The target was a putative acetyltransferase from Boseongicola.

Target sequence: MNDVSIRAAESKDADAIRAVINAAYAVWSVTLPDLPNVASGVAEDIAAGRVWIATEREVTIGCLIGSVVLGRWHLANIAVAPDHGRRGVGQALMAFAVAQATMSGVDEMALATHRKMRGVIAFYKRLGWEVSGEDGNKVMMRRGIER

Starting binder sequence: MLREMWKELFKAFLEIAKELGLSVDEETLERVKRIAEELLSNSKNESVIGKIFEILLQIFVDGGFEVDEVINEYERRLKGTPAGEFIKRRYWPV

This is the structural model for those sequences.
Amino acid sequence: MNDVSIRAAESKDADAIRAVINAAYAVWSVTLPDLPNVASGVAEDIAAGRVWIATEREVTIGCLIGSVVLGRWHLANIAVAPDHGRRGVGQALMAFAVAQATMSGVDEMALATHRKMRGVIAFYKRLGWEVSGEDGNKVMMRRGIER
Amino acid sequence: MLREMWKELFKAFLEIAKELGLSVDEETLERVKRIAEELLSNSKNESVIGKIFEILLQIFVDGGFEVDEVINEYERRLKGTPAGEFIKRRYWPV
Repeated sequence: MNDVSIRAAESKDADAIRAVINAAYAVWSVTLPDLPNVASGVAEDIAAGRVWIATEREVTIGCLIGSVVLGRWHLANIAVAPDHGRRGVGQALMAFAVAQATMSGVDEMALATHRKMRGVIAFYKRLGWEVSGEDGNKVMMRRGIER
Repeated sequence: MLREMWKELFKAFLEIAKELGLSVDEETLERVKRIAEELLSNSKNESVIGKIFEILLQIFVDGGFEVDEVINEYERRLKGTPAGEFIKRRYWPV
């Protein structure tokens, strides 16, 4: 029995996506005031085809936002509901993002994160990402696409 | 709100281009303004700002500049503004 599936988000998913993002970032939104408002603009991102959701029994438990930007697949957001045991939902969403990037024909993926989110950076490093630069608290990372 | 974001993006574009030494001819500037006005007149969807921003970024990339460094310059100049928050949300995920 497959417990988790990933599909393109639809307009009806917007509230659930905002809830997952807000819950996933709650601990950092208080302590890291320079983080962006990640949940804003979800409706526009869905309409543009940049959003996918992970569901379990019809419940949204994670989301992925990204698209090709100037020749790279840019990962804008990856969020997992805090209480859904992080046993592979984040990895599944990342694998899906890598597949999307591969199909788009680009050679590289890009993201940026916060230097104080060390566990998130470690997660990305385990999945093949490397730090490519820093600017204040912003940490930029890159990942090649294997062919 | 979208027109305010456009005005801030365009001001930052001109400032960054001047600082980095990118020469942008008047025909290109007028074309960008025309495209932006057309997009803003036809939609209130924030995705219009994303399209405009990518057009501006492409001009820098065509001029040989690294896209992430240009994005970082925008974020610095637009800190605390609606346009700056839009850029951070789109290009600084966590």

All structures and binding outcomes here are computed predictions, with no experimental measurements behind them.

## Variant 1: Ser47 to Asn

Ser47, in binder helix 3, had no lasting contact with the target. With Asn, predicted binding was stronger, and this became the running best. Asn47 hydrogen-bonded to target Arg50 and the backbone of target Glu44, so its longer amide side chain probably reached partners that serine could not.

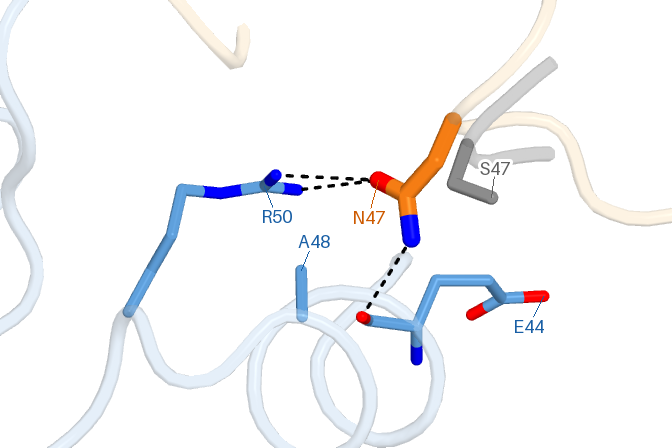
Ser47 to Asn, with the old side chain gray, the new one orange, and target Glu44, Ala48 and Arg50 blue. Here and below, any dashes link polar atoms that lie close in one sampled model; the text goes by what most predictions agree on, which may be fewer bonds.

## Variant 2: Trp92 to Phe

Trp92, in the binder's tail, lay against target Ala112, Thr113, His114, Asn137 and Lys138 and hydrogen-bonded to the Thr113 backbone. The Phe variant ranked far lower and was dropped. It could not be placed reliably on the target, so blaming the smaller ring or the missing indole NH would be only a guess.

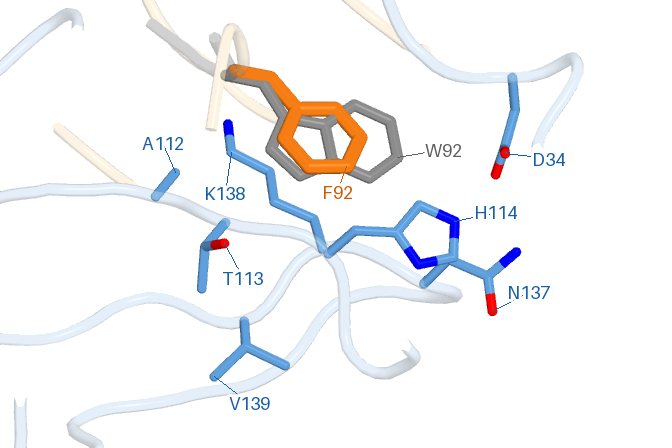
Trp92 to Phe, with target residues including Thr113, His114 and Lys138.

## Variant 3: Pro93 to Gly

Next along the tail, Pro93 rested on target Ala76. Its replacement was predicted to stabilize the complex and was kept. Gly93 formed a main-chain hydrogen bond with target Ala112, while binder Val94 traded target Ala112 and Met117 for Asn77 and Thr113. Glycine's flexibility and free backbone NH may have helped the tail settle.

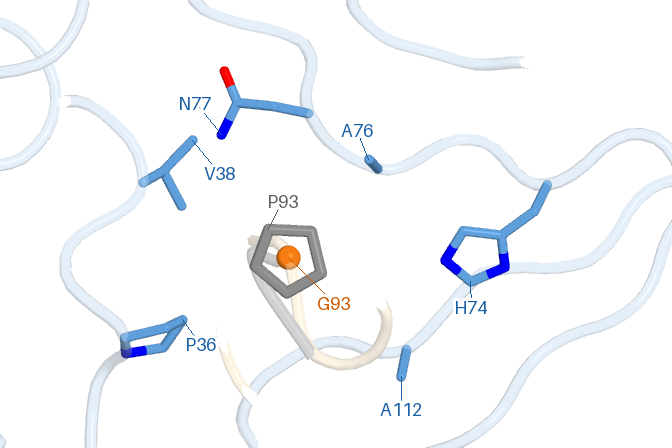
Pro93 to Gly, near target Ala76, Asn77 and Ala112.

## Variant 4: Gln58 to Ser and Asp68 to His

Gln58 in helix 3 touched target Leu70; Asp68 in helix 4 formed salt bridges with target Arg72 and Arg142 and lay against Met140. The predicted effect was negative, and neither replacement was kept. Ser58 only grazed Leu70, and His68 retained Met140 without the bridges. Losing the charge was a plausible cause, though the two effects could not be separated.

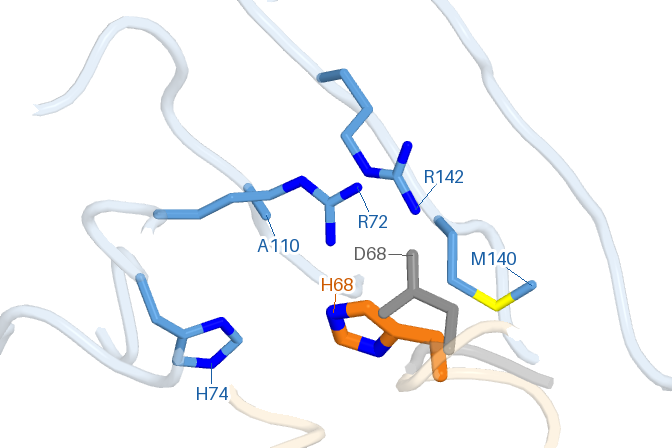
Asp68 to His, near target Arg72, Met140 and Arg142.

## Variant 5: Gln58 to Lys

Gln58, against target Leu70, was now replaced alone. The variant ranked higher and became the running best. Lys58 also touched Leu70, while binder Val94 regained its backbone bond to target Ala112 and its contact with Met117, giving up others. These contacts did not clearly explain the gain.

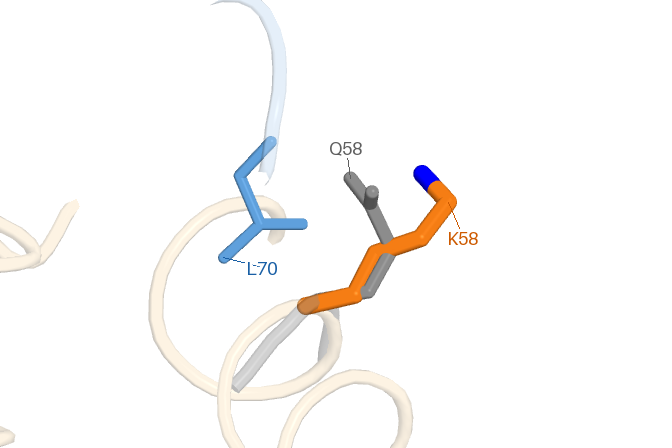
Gln58 to Lys, beside target Leu70.

## Variant 6: Lys58 to Tyr

An aromatic ring replaced the lysine resting on target Leu70. Predicted binding was much weaker, so Lys58 stayed. No dependable bound arrangement emerged; the site may accommodate a flexible chain more easily than a bulky ring.

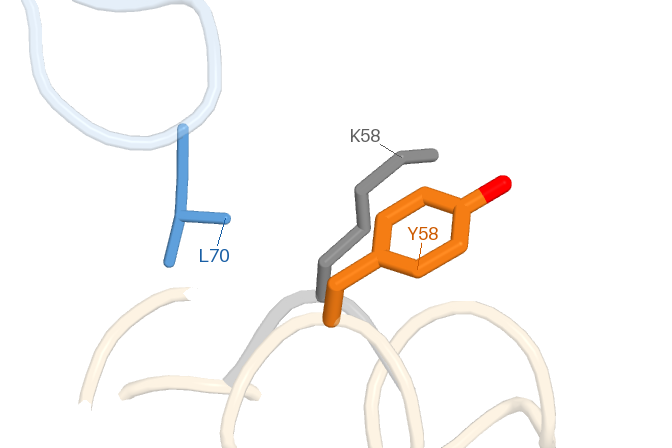
Lys58 to Tyr, beside target Leu70.

## Variant 7: Arg90 to Gln

Arg90 in helix 5 formed a salt bridge with target Asp45, sat near the like-charged target Arg50, and bonded through its backbone to target His74. Gln was predicted to weaken binding and was discarded. It kept the backbone bond but offered Asp45 only a neutral hydrogen bond, suggesting that attraction to Asp45 had outweighed repulsion from Arg50.

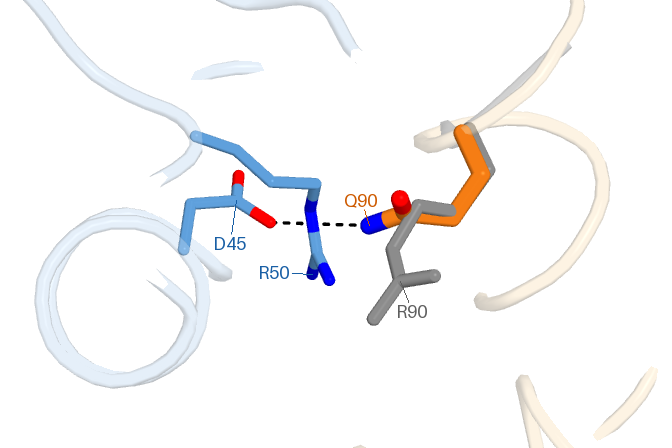
Arg90 to Gln, with target Asp45 and Arg50.

## Variant 8: Asp68 to Pro

Asp68 still paired with target Arg72 and Arg142 and touched Met140. Proline had a strongly negative predicted effect and was rejected. The bridges vanished, as did the one between binder Glu66 and target Arg142. Besides removing the charge, proline may have disturbed the neighbouring backbone.

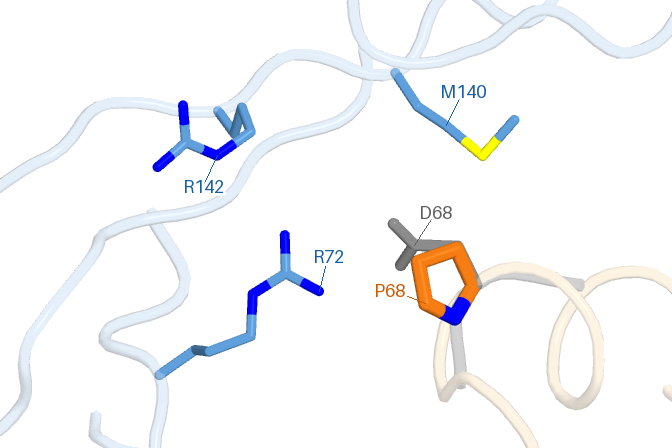
Asp68 to Pro, with target Arg72, Met140 and Arg142.

## Variant 9: Glu54 to Asn and Asp68 to Asn

Glu54 in helix 3 leaned on target Val69, and Asp68 bridged target Arg72 and Arg142. This variant ranked lower, leaving the running best unchanged. Asn54 scarcely reached Val69, and Asn68 kept only target Met140. Because Asn resembles Asp in shape, the result again pointed to charge at position 68, although the other replacement could have contributed.

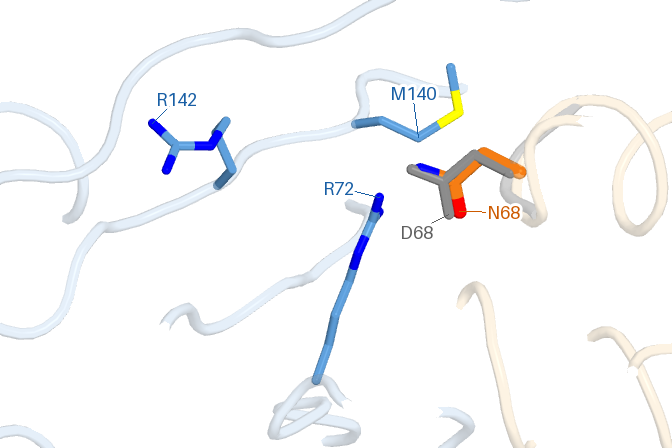
Asp68 to Asn, with target Arg72, Met140 and Arg142.

## Variant 10: Asn72 to Tyr

Asn72 in helix 4 hydrogen-bonded to target Asp135 and Lys138. Tyrosine was predicted to destabilize the complex greatly and was not kept. It lay against Asp135 without either bond, and binder Arg76 lost its salt bridge to that residue. The ring probably disrupted a polar network suited to a small amide.

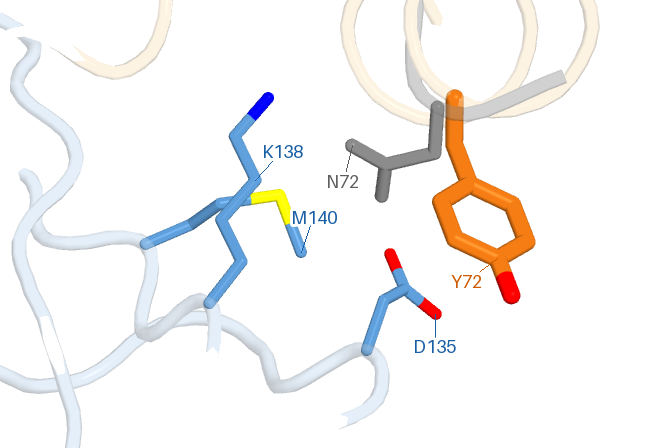
Asn72 to Tyr, with target Asp135, Lys138 and Met140.

## Variant 11: Arg90 to Phe

Arg90, the partner of target Asp45 and His74, was exchanged for a nonpolar ring. The variant ranked far lower, and arginine remained. Phe90 lay against target Arg50 and Val69, lacking both the salt bridge and the His74 backbone bond, and binder Asn47, Asn72 and Trp92 also lost hydrogen bonds. This wider disruption may explain why Phe fared worse than Gln.

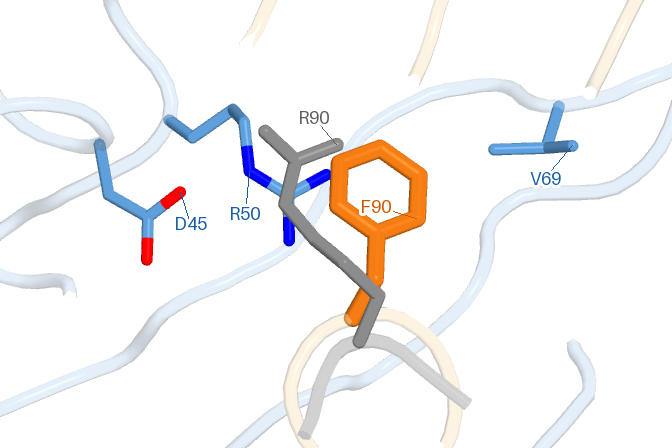
Arg90 to Phe, with target Asp45, Arg50 and Val69.

## Variant 12: Asn45 to Ser and Glu46 to Leu

Binder Asn45, in a loop, and Glu46, in helix 3, both touched target Glu44, with Glu46 bringing like charges together. The predicted effect was positive, and both replacements entered the running best. The new residues only brushed Glu44, while binder Arg89 gained a salt bridge to target Asp45 and a bond to the target Val38 backbone. Relief of repulsion was a likely reason, but neither replacement was tested alone.

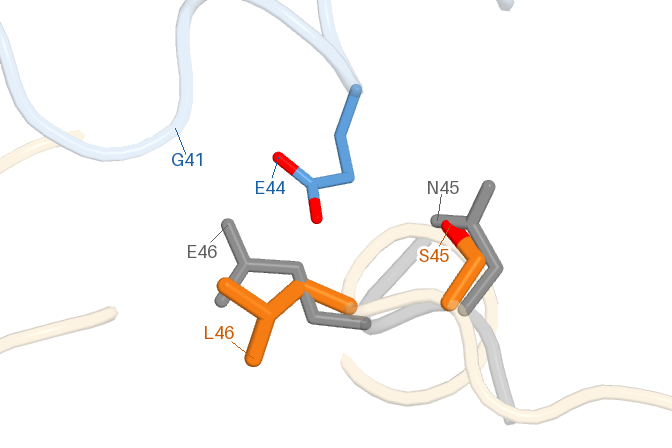
Asn45 to Ser and Glu46 to Leu, with target Gly41 and Glu44.

## Variant 13: Lys51 to Glu, Ile55 to Leu, Val67 to Ile and Trp92 to Phe

Lys51 and Ile55 in helix 3 had no persistent target partners, and Val67 in helix 4 skimmed target Leu70 and Arg72. Trp92 occupied its site around target Thr113 and Lys138. Together, the replacements were predicted to strengthen binding, and all were carried forward.

Ile67 settled against Leu70, and binder Tyr91 gained a backbone hydrogen bond to Lys138. Phe92 kept much of tryptophan's packing but lost the Thr113 bond. Since Phe alone had ranked far lower in variant 2, its effect apparently depended on the surrounding sequence, and no single replacement could be credited.

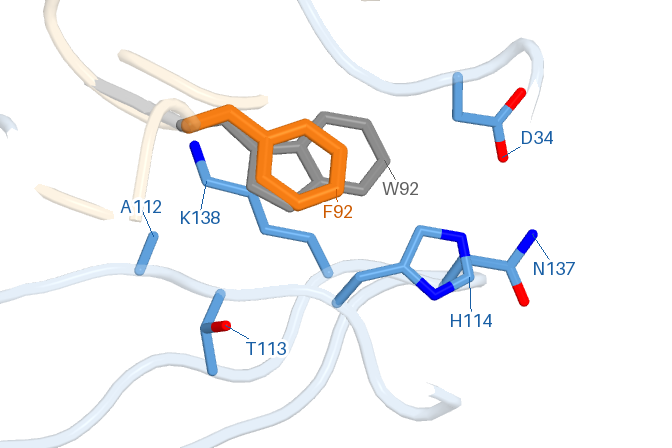
Trp92 to Phe, with target residues including Ala112, Thr113, His114 and Lys138.

## Variant 14: Arg89 to Tyr

Arg89 in helix 5 lay along target Val38 and Gly41, bonding to the Val38 backbone and forming a salt bridge with target Asp45. Predicted binding was about the same, so arginine stayed. Tyr89 covered similar ground, added target Ala39 and hydrogen-bonded to Asp45, perhaps offsetting the lost charge.

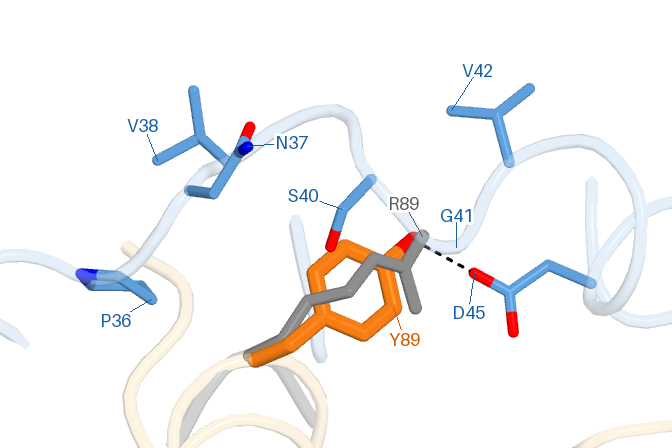
Arg89 to Tyr, near target Val38, Gly41 and Asp45.

## Variant 15: Glu66 to Asp

Glu66, in the loop before helix 4, paired with target Arg72 and Arg142. The shorter acid left the ranking essentially unchanged and was not adopted. Asp66 kept only the Arg142 bridge, while binder Ile67 gained contact with Arg72, suggesting that the acid did not need to reach both arginines.

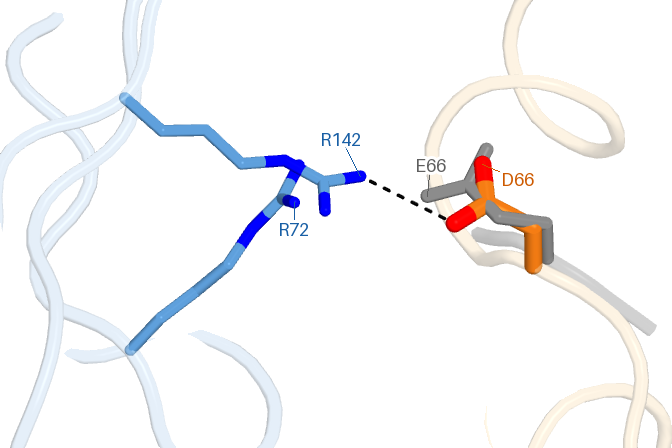
Glu66 to Asp, with target Arg72 and Arg142.

## The overall best

Variant 13 was the overall best and ranked far higher than the start. It carried Ser45, Leu46, Asn47, Glu51, Leu55, Lys58, Ile67, Phe92 and Gly93 as replacements.

Final binder sequence: MLREMWKELFKAFLEIAKELGLSVDEETLERVKRIAEELLSNSKSLNVIGEIFELLLKIFVDGGFEIDEVINEYERRLKGTPAGEFIKRRYFGV

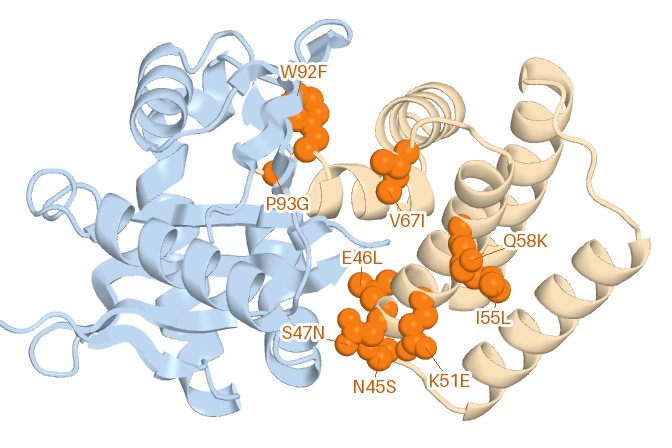
The final complex, with the target pale blue, the binder pale orange and side chains that differ from the start as orange spheres.

## What this target wants from a binder

The predictions favored matching the target's polar groups. On binder helix 4, that meant an acid at 68 facing target Arg72 and Arg142, supported by either acid at loop position 66, and a small amide at 72 for target Asp135 and Lys138. On helix 3, they favored Asn47 for target Glu44 and Arg50, Lys58 against target Leu70, and probably no negative charge at 46.

On helix 5, Arg was preferred at 90, although its bridge to target Asp45 was absent from the final model, while 89 accepted Arg or Tyr. The tail did best with flexible Gly93 beside an aromatic residue at 92, where Phe was tolerated only alongside other replacements.

The predictions argued against removing the charge at binder position 68 or 90, and against bulky rings at 58, 72 or 90.